Substitutions in a minibinder for a terminase-related protein

The target is the terminase gpP N-terminus-related DNA-binding protein from Gammaproteobacteria.

Target sequence: MDLNSWIEELNGQPLSLRLGITRVQSAASVLGEKPRTVYSWYRRDRAPSLQSAQGIIKASLGRVDYNGIYQPFEAKTASSARGHEHA

Starting binder: PSAEELEEIFLNIAKDFLKPSERRAFRRFLRREARRRGARTPEEFERIFSEFMSIVFAAEAAEEAEAAAQ

The predicted pose of the binder on its target:
Amino acid sequence: MDLNSWIEELNGQPLSLRLGITRVQSAASVLGEKPRTVYSWYRRDRAPSLQSAQGIIKASLGRVDYNGIYQPFEAKTASSARGHEHA
Amino acid sequence: PSAEELEEIFLNIAKDFLKPSERRAFRRFLRREARRRGARTPEEFERIFSEFMSIVFAAEAAEEAEAAAQ
Repeated sequence: MDLNSWIEELNGQPLSLRLGITRVQSAASVLGEKPRTVYSWYRRDRAPSLQSAQGIIKASLGRVDYNGIYQPFEAKTASSARGHEHA
Repeated sequence: PSAEELEEIFLNIAKDFLKPSERRAFRRFLRREARRRGARTPEEFERIFSEFMSIVFAAEAAEEAEAAAQ
């Protein structure tokens, strides 16, 4: 499954808001990562390191895999020179 | 929640995402932008936060690019 989908499944704090950023806080707590770092992944500003990816796969009990983590950044990398266009 | 309550909630959330030096700037940005937009919903406040983080991350990317060039 996609990393962002897994983050969005988590209960955010405070629960009454049900926002992406509160779910990022919960994901950071589960992963032992800084919320700022997880937020950079969530926004697709930075890809996780391979070490962090291993932690994500472990914490998600294998539901998130390497493809679910990195596929969004592969498209970004491929389009860096000209922009990305869809037919 | 009221706009004042949402402002306080987002200031507390932001502490987990921002360096101490960035938190004062965020407080001013949030109060100004929420007032200017008439922000009333959690989603509007999250958008303001996201815009501030875009500025922060863009500044970081520029600093990293400059350091790599040296």

Nothing here comes from an experiment: structures and binding outcomes alike are computed.

Does changing the binder's lysine 19 to glutamate and phenylalanine 57 to leucine weaken binding? Yes, the prediction is a weaker binder, so the starting design remains the incumbent. Glu19 removes a positive charge beside the target's Arg36 but hardly engages it. Leu57 keeps the target's Tyr39 and Arg43 while losing Arg36 and Ser40, and that lost coverage may outweigh any relief from repulsion.

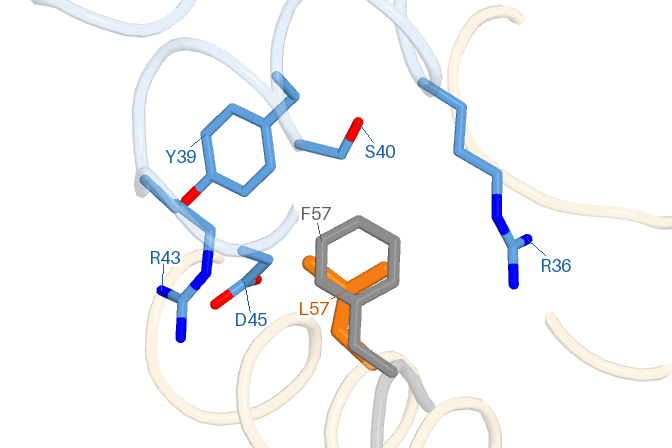
Phenylalanine 57 to leucine, with the old side chain gray, the new one orange, and target residues including Arg36, Tyr39, Ser40 and Arg43 blue. Here and below, any dashes link polar atoms that lie close in one sampled model; the text counts only contacts that most of the models share.

Is aspartate 16 to methionine, with phenylalanine 17 to threonine, favourable or unfavourable? Unfavourable, as modelled. Met16 gives up a hydrogen bond to the target's Gln25. Thr17 keeps a backbone hydrogen bond to the target's Arg36, but seems too short to replace a ring that lay against target residues Val24, Gln25, Pro35 and Tyr39.

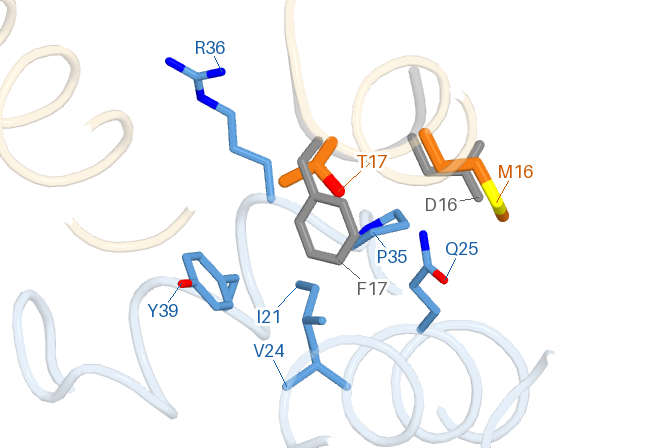
Phenylalanine 17 to threonine and aspartate 16 to methionine, by the target's Gln25, Pro35 and Arg36.

Which way does binding move with phenylalanine 17 to alanine and proline 42 to glycine? Sharply downward, by prediction. No reliable bound arrangement emerges, so the new contacts are unknown. Removing both the ring and a proline that rested on the target's Leu19 plausibly strips away too much nonpolar surface.

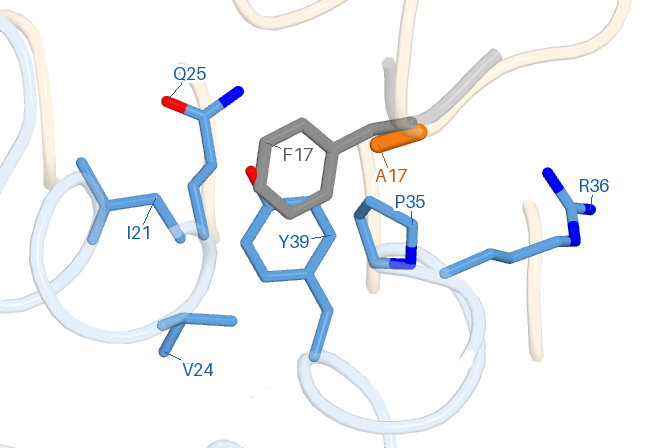
Phenylalanine 17 to alanine, with the target's Val24, Pro35 and Tyr39.

Would glutamate 60 to lysine and glutamate 64 to alanine make a weaker binder? Yes, weaker binding is expected. The binder loses salt bridges from Glu60 to the target's Arg36 and from Glu64 to the target's Arg46. Neither lysine nor alanine can supply the negative charge that pairs with arginine.

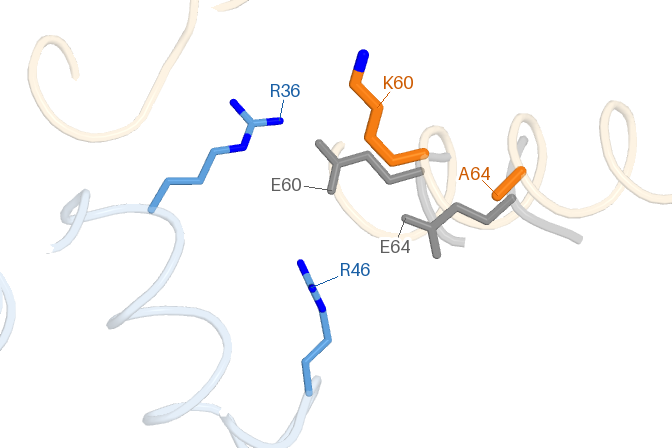
Glutamate 60 to lysine and glutamate 64 to alanine, with the target's Arg36 and Arg46.

Do phenylalanine 17 to glutamine and lysine 19 to tyrosine help or hurt? Neither; the prediction looks neutral, and the incumbent stays. Gln17 still lies against the target's Gln25, Pro35 and Tyr39, adding hydrogen bonds to Gln25 and the Pro35 backbone, while Tyr19 leans on the target's Arg36. A polar side chain that fills the site can apparently replace the ring, at least in this pairing.

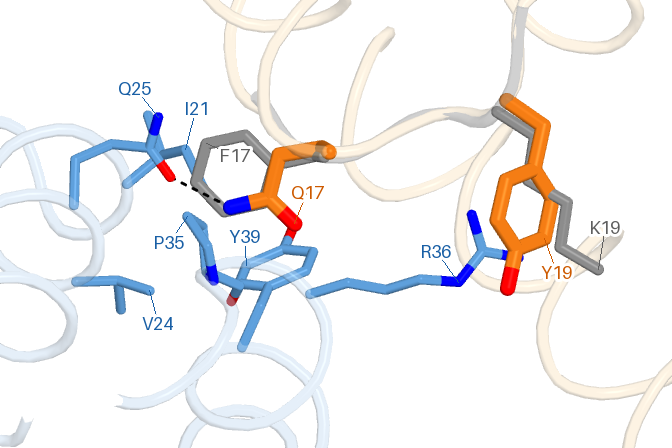
Phenylalanine 17 to glutamine and lysine 19 to tyrosine, near the target's Gln25, Pro35 and Arg36.

In which direction do proline 1 to methionine and serine 50 to alanine take binding? Upward: predicted binding improves, and this variant becomes the incumbent. Position 1 has no lasting target contact in either design. Ala50 keeps the backbone hydrogen bond to the target's Arg43 but loses serine's side-chain bond, and the binder's Phe57 comes away from the target's Arg36 and Arg43. These losses do not explain the gain.

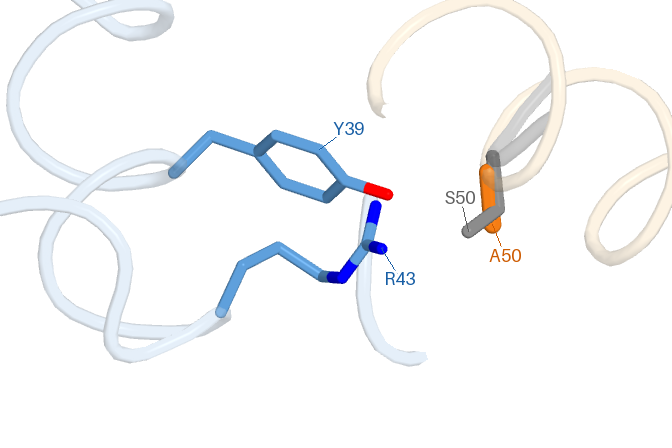
Serine 50 to alanine, beside the target's Tyr39 and Arg43.

Is the binder weakened by isoleucine 13 to tyrosine and glutamate 46 to arginine? Yes, and greatly, in the prediction. Tyr13 retains contact with the target's Ile21 and adds Thr22. Arg46, however, only grazes a patch where glutamate packed against the target's Leu19 and Ile21 and hydrogen bonded to the backbone of Gly20 and Ile21. A carboxylate can accept bonds from backbone amides and arginine's side chain cannot, which may account for the drop.

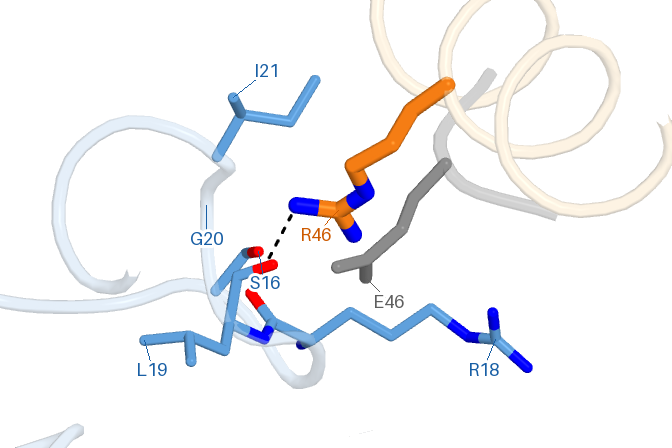
Glutamate 46 to arginine, with the target's Leu19, Gly20 and Ile21.

Are proline 42 to phenylalanine and valine 56 to glutamine good or bad for binding? The computed effect is unfavourable. Pro42 sat against the target's Leu17 and Leu19, whereas Phe42 only brushes Leu17, suggesting that the compact ring fits this target loop better. Position 56 scarcely meets the target's Arg36 either way.

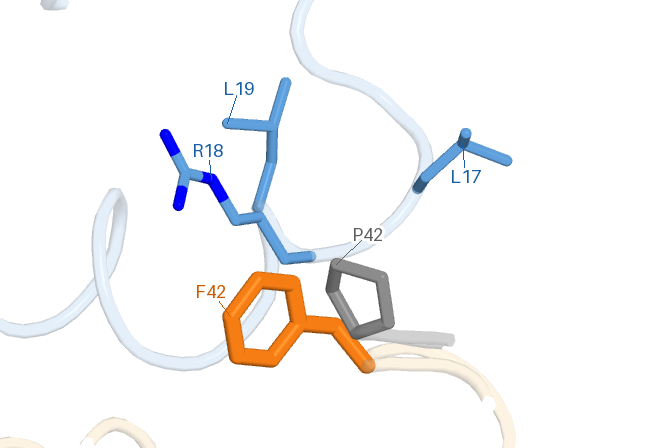
Proline 42 to phenylalanine, near the target's Leu17 and Leu19.

Where does binding go with phenylalanine 10 to tyrosine and glutamate 64 to phenylalanine? Downward: modelled binding deteriorates. Tyr10 holds the target's Leu19 but loses Ile21, perhaps because a hydroxyl suits this nonpolar patch poorly. Phe64 forfeits the salt bridge to the target's Arg46, so either substitution could be responsible.

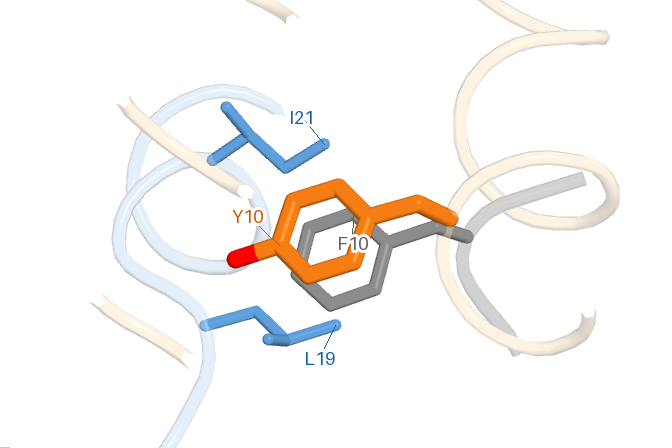
Phenylalanine 10 to tyrosine, with the target's Leu19 and Ile21.

Might phenylalanine 17 to aspartate and glutamate 64 to alanine weaken the binder? Yes, it is predicted to be far weaker, and it cannot be placed reliably on the target. A short, charged side chain probably suits the ring's largely nonpolar site badly, and alanine cannot form the salt bridge to the target's Arg46.

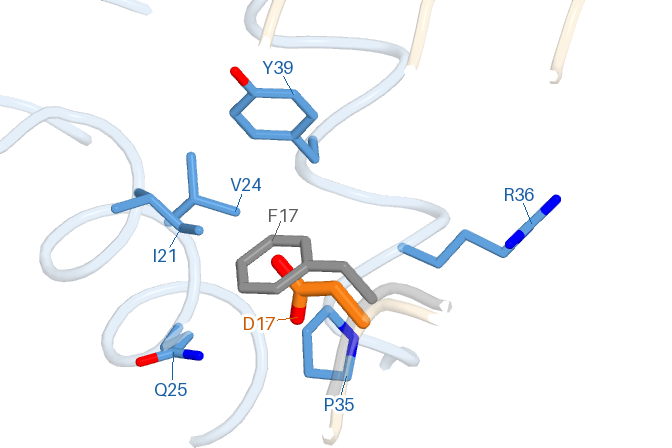
Phenylalanine 17 to aspartate, with the target's Val24, Pro35 and Tyr39.

Should we call isoleucine 13 to glutamine, with alanine 50 to leucine, favourable or unfavourable? Strongly unfavourable, as computed. Ile13 rested on the target's Ile21, while Gln13 makes only glancing contacts. Leu50 gains contact with the target's Tyr39, yet the pair fares poorly. Lost nonpolar packing at 13, awkward bulk at 50, or both could be the cause.

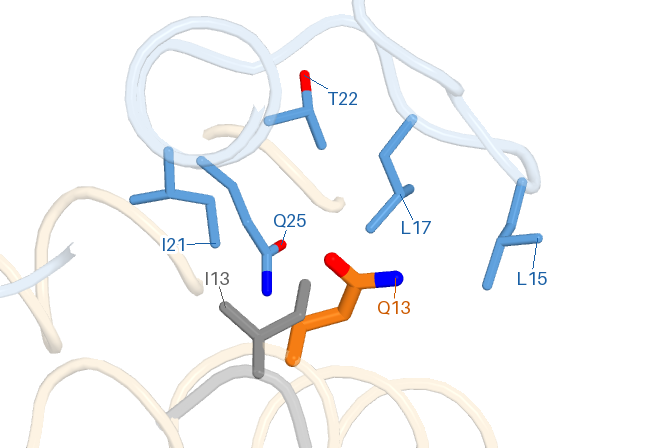
Isoleucine 13 to glutamine, near the target's Ile21, Thr22 and Gln25.

How does binding shift with glutamate 22 to asparagine and valine 56 to isoleucine? Predicted binding falls steeply. Neutral Asn22 loses the salt bridge from the binder's second helix to the target's Arg36, while position 56 stays marginal. The missing charge is the likelier cause, although the binder's Phe10 and Phe57 also shed some contacts.

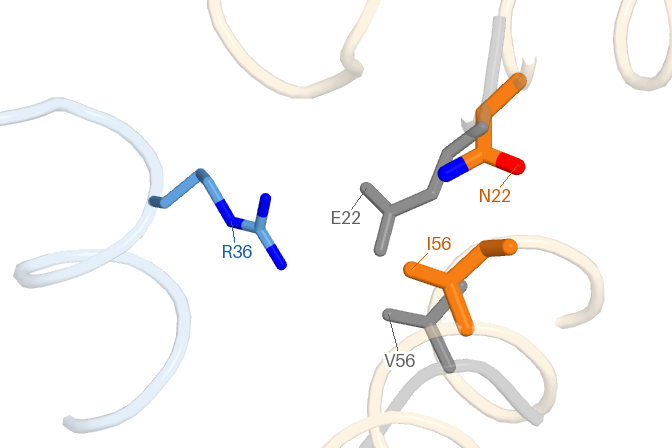
Glutamate 22 to asparagine and valine 56 to isoleucine, with the target's Arg36.

Do we get a weaker binder from phenylalanine 17 to alanine and proline 42 to threonine? Yes, a much weaker one is predicted, with no trustworthy complex to inspect. Both Ala17 variants fare alike, suggesting that a methyl group cannot fill this site, but both also remove the binder's Pro42.

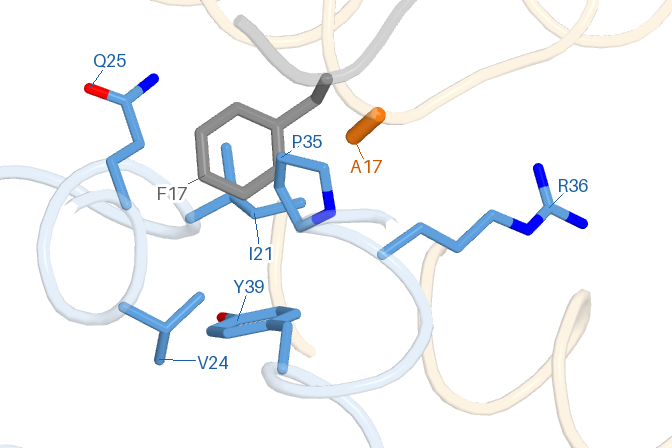
Phenylalanine 17 to alanine, among the target's Val24, Gln25, Pro35 and Tyr39.

Do glutamate 22 to aspartate and alanine 50 to glutamate work for or against binding? Against it, in the model. Asp22 keeps the charge yet loses the salt bridge to the target's Arg36, presumably because it is one carbon shorter. Glu50 only skims the target's Tyr39 and Arg43, without alanine's backbone hydrogen bond.

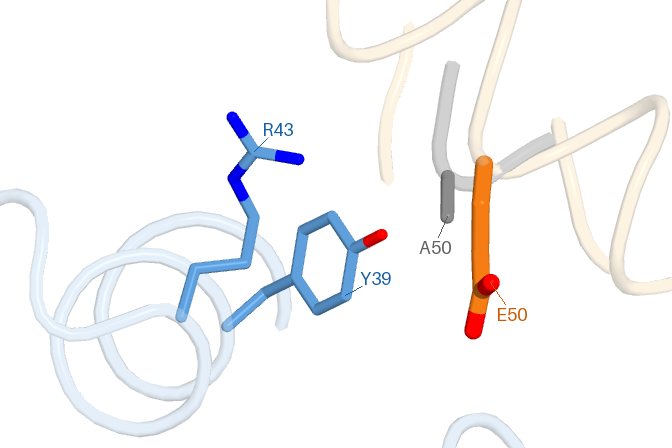
Alanine 50 to glutamate, beside the target's Tyr39 and Arg43.

Is binding weaker after phenylalanine 10 to tryptophan and phenylalanine 49 to methionine? Yes, it is expected to be. Trp10 preserves contact with the target's Leu19 and Ile21. Phe49 spanned the target's Ile21 and Tyr39, but Met49 reaches only Ile21, so a broad ring may connect those surfaces better than a flexible chain.

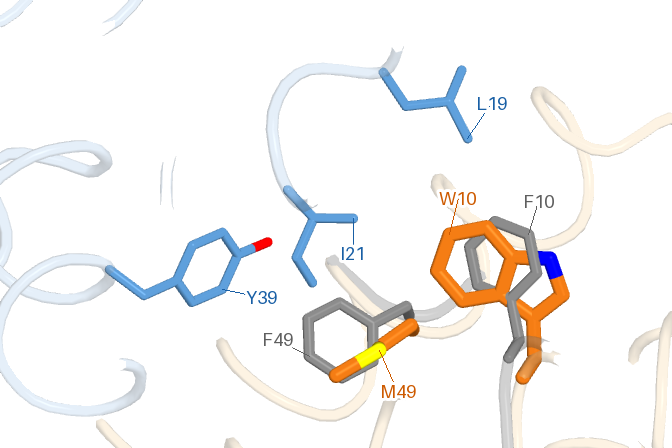
Phenylalanine 10 to tryptophan and phenylalanine 49 to methionine, with the target's Leu19, Ile21 and Tyr39.

Is it favourable or unfavourable to change arginine 37 to glutamine and alanine 50 to glutamate? Unfavourable, by prediction. Position 37 has no persistent target contact before or after. Glu50 keeps the backbone hydrogen bond to the target's Arg43 but forms no salt bridge with it. The contacts leave this decline unexplained.

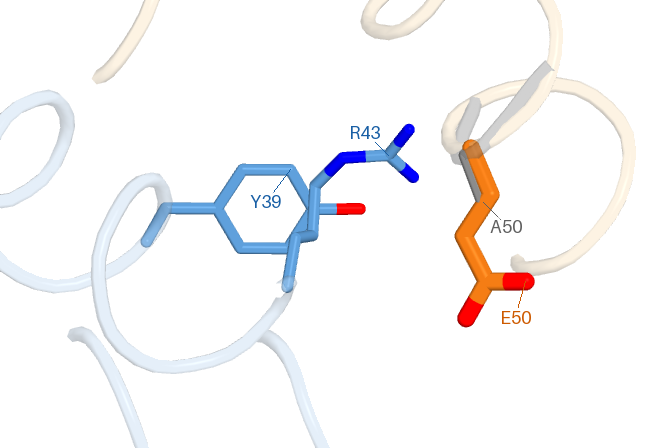
Alanine 50 to glutamate, with the target's Tyr39 and Arg43.

What direction does binding take with lysine 19 to arginine and arginine 23 to tyrosine? Upward: computed binding improves, and both substitutions join the incumbent. Lys19 held a positive charge close to the target's Arg36, whereas Arg19, though also positive, hardly touches it. Position 23 makes no stable target contact, but tyrosine removes a positive charge there. Less repulsion is a possible reason, though neither substitution is tested alone.

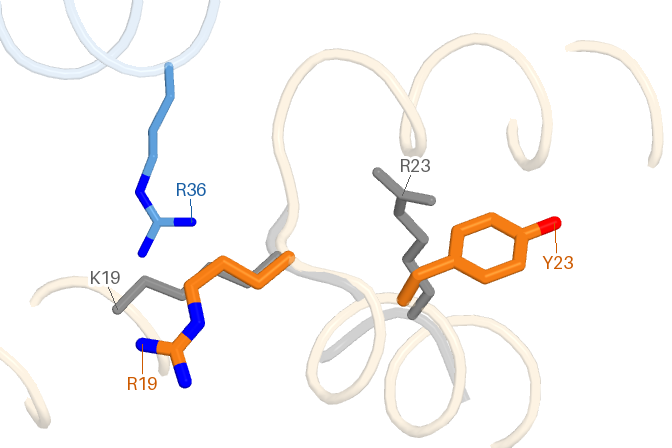
Lysine 19 to arginine and arginine 23 to tyrosine, with the target's Arg36.

Will serine 54 to aspartate and alanine 62 to leucine leave the binder weaker? Not weaker, just about equivalent in the prediction, so neither is kept. Asp54 turns a hydrogen bond with the target's Arg43 into a salt bridge, but the binder's Ala50 loses its backbone bond to that arginine, perhaps cancelling the benefit. Position 62 stays out of the interface.

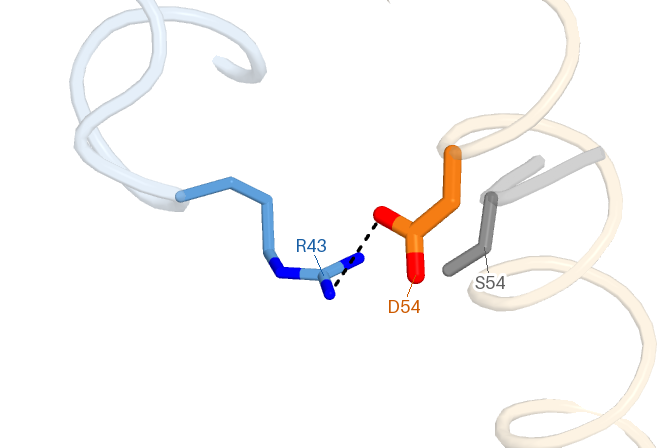
Serine 54 to aspartate, beside the target's Arg43.

Which way, if any, do glutamate 46 to phenylalanine and glutamate 64 to glycine move binding? Far downward, as modelled. Phe46 still covers the target's Leu19 and Ile21 but cannot hydrogen bond to the backbone there, which suggests that packing alone is insufficient. Gly64 also loses the salt bridge to the target's Arg46 and may loosen the binder's third helix.

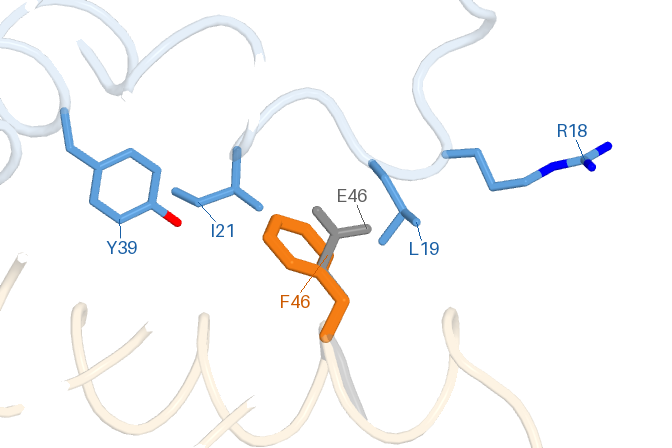
Glutamate 46 to phenylalanine, with the old binder laid onto the new pose, near the target's Leu19, Ile21 and Tyr39.

The best design overall, predicted to bind better than the start and with a confidently modelled interface, carries proline 1 to methionine, lysine 19 to arginine, arginine 23 to tyrosine and serine 50 to alanine.

Final binder: MSAEELEEIFLNIAKDFLRPSEYRAFRRFLRREARRRGARTPEEFERIFAEFMSIVFAAEAAEEAEAAAQ

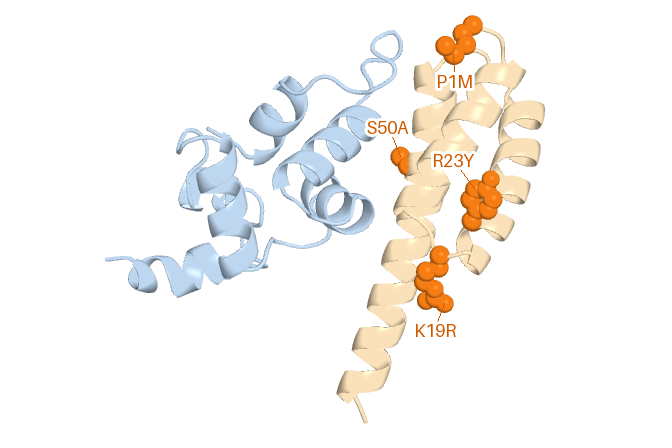
The final complex, with the target pale blue, the binder pale orange, and side chains that differ from the start as orange spheres.

What, then, does this target want? Since substitutions come in pairs, lessons about single positions are inferences. The predictions favour nonpolar cover for the target's Leu17, Leu19, Ile21 and Tyr39, supplied by the binder's Phe10, Ile13, Pro42, Phe49 and Phe57, along with the untested Met53. At binder position 17 they favour a side chain that reaches the target's Gln25, Pro35 and Tyr39: phenylalanine, or glutamine when accompanied by Tyr19.

Around that core, they favour precisely placed acids on the binder: Glu46 against the target's backbone at Gly20 and Ile21, Asp16 at its Gln25, Glu22 and Glu60 at its Arg36, and Glu64 at its Arg46. Near the target's Arg43, small alanine fares best at binder position 50, while serine or aspartate serves at 54. The predictions argue against short side chains at 17, leucine or glutamate at 50, replacing Pro42, and shortening, neutralising or reversing the acids that face the target's arginines.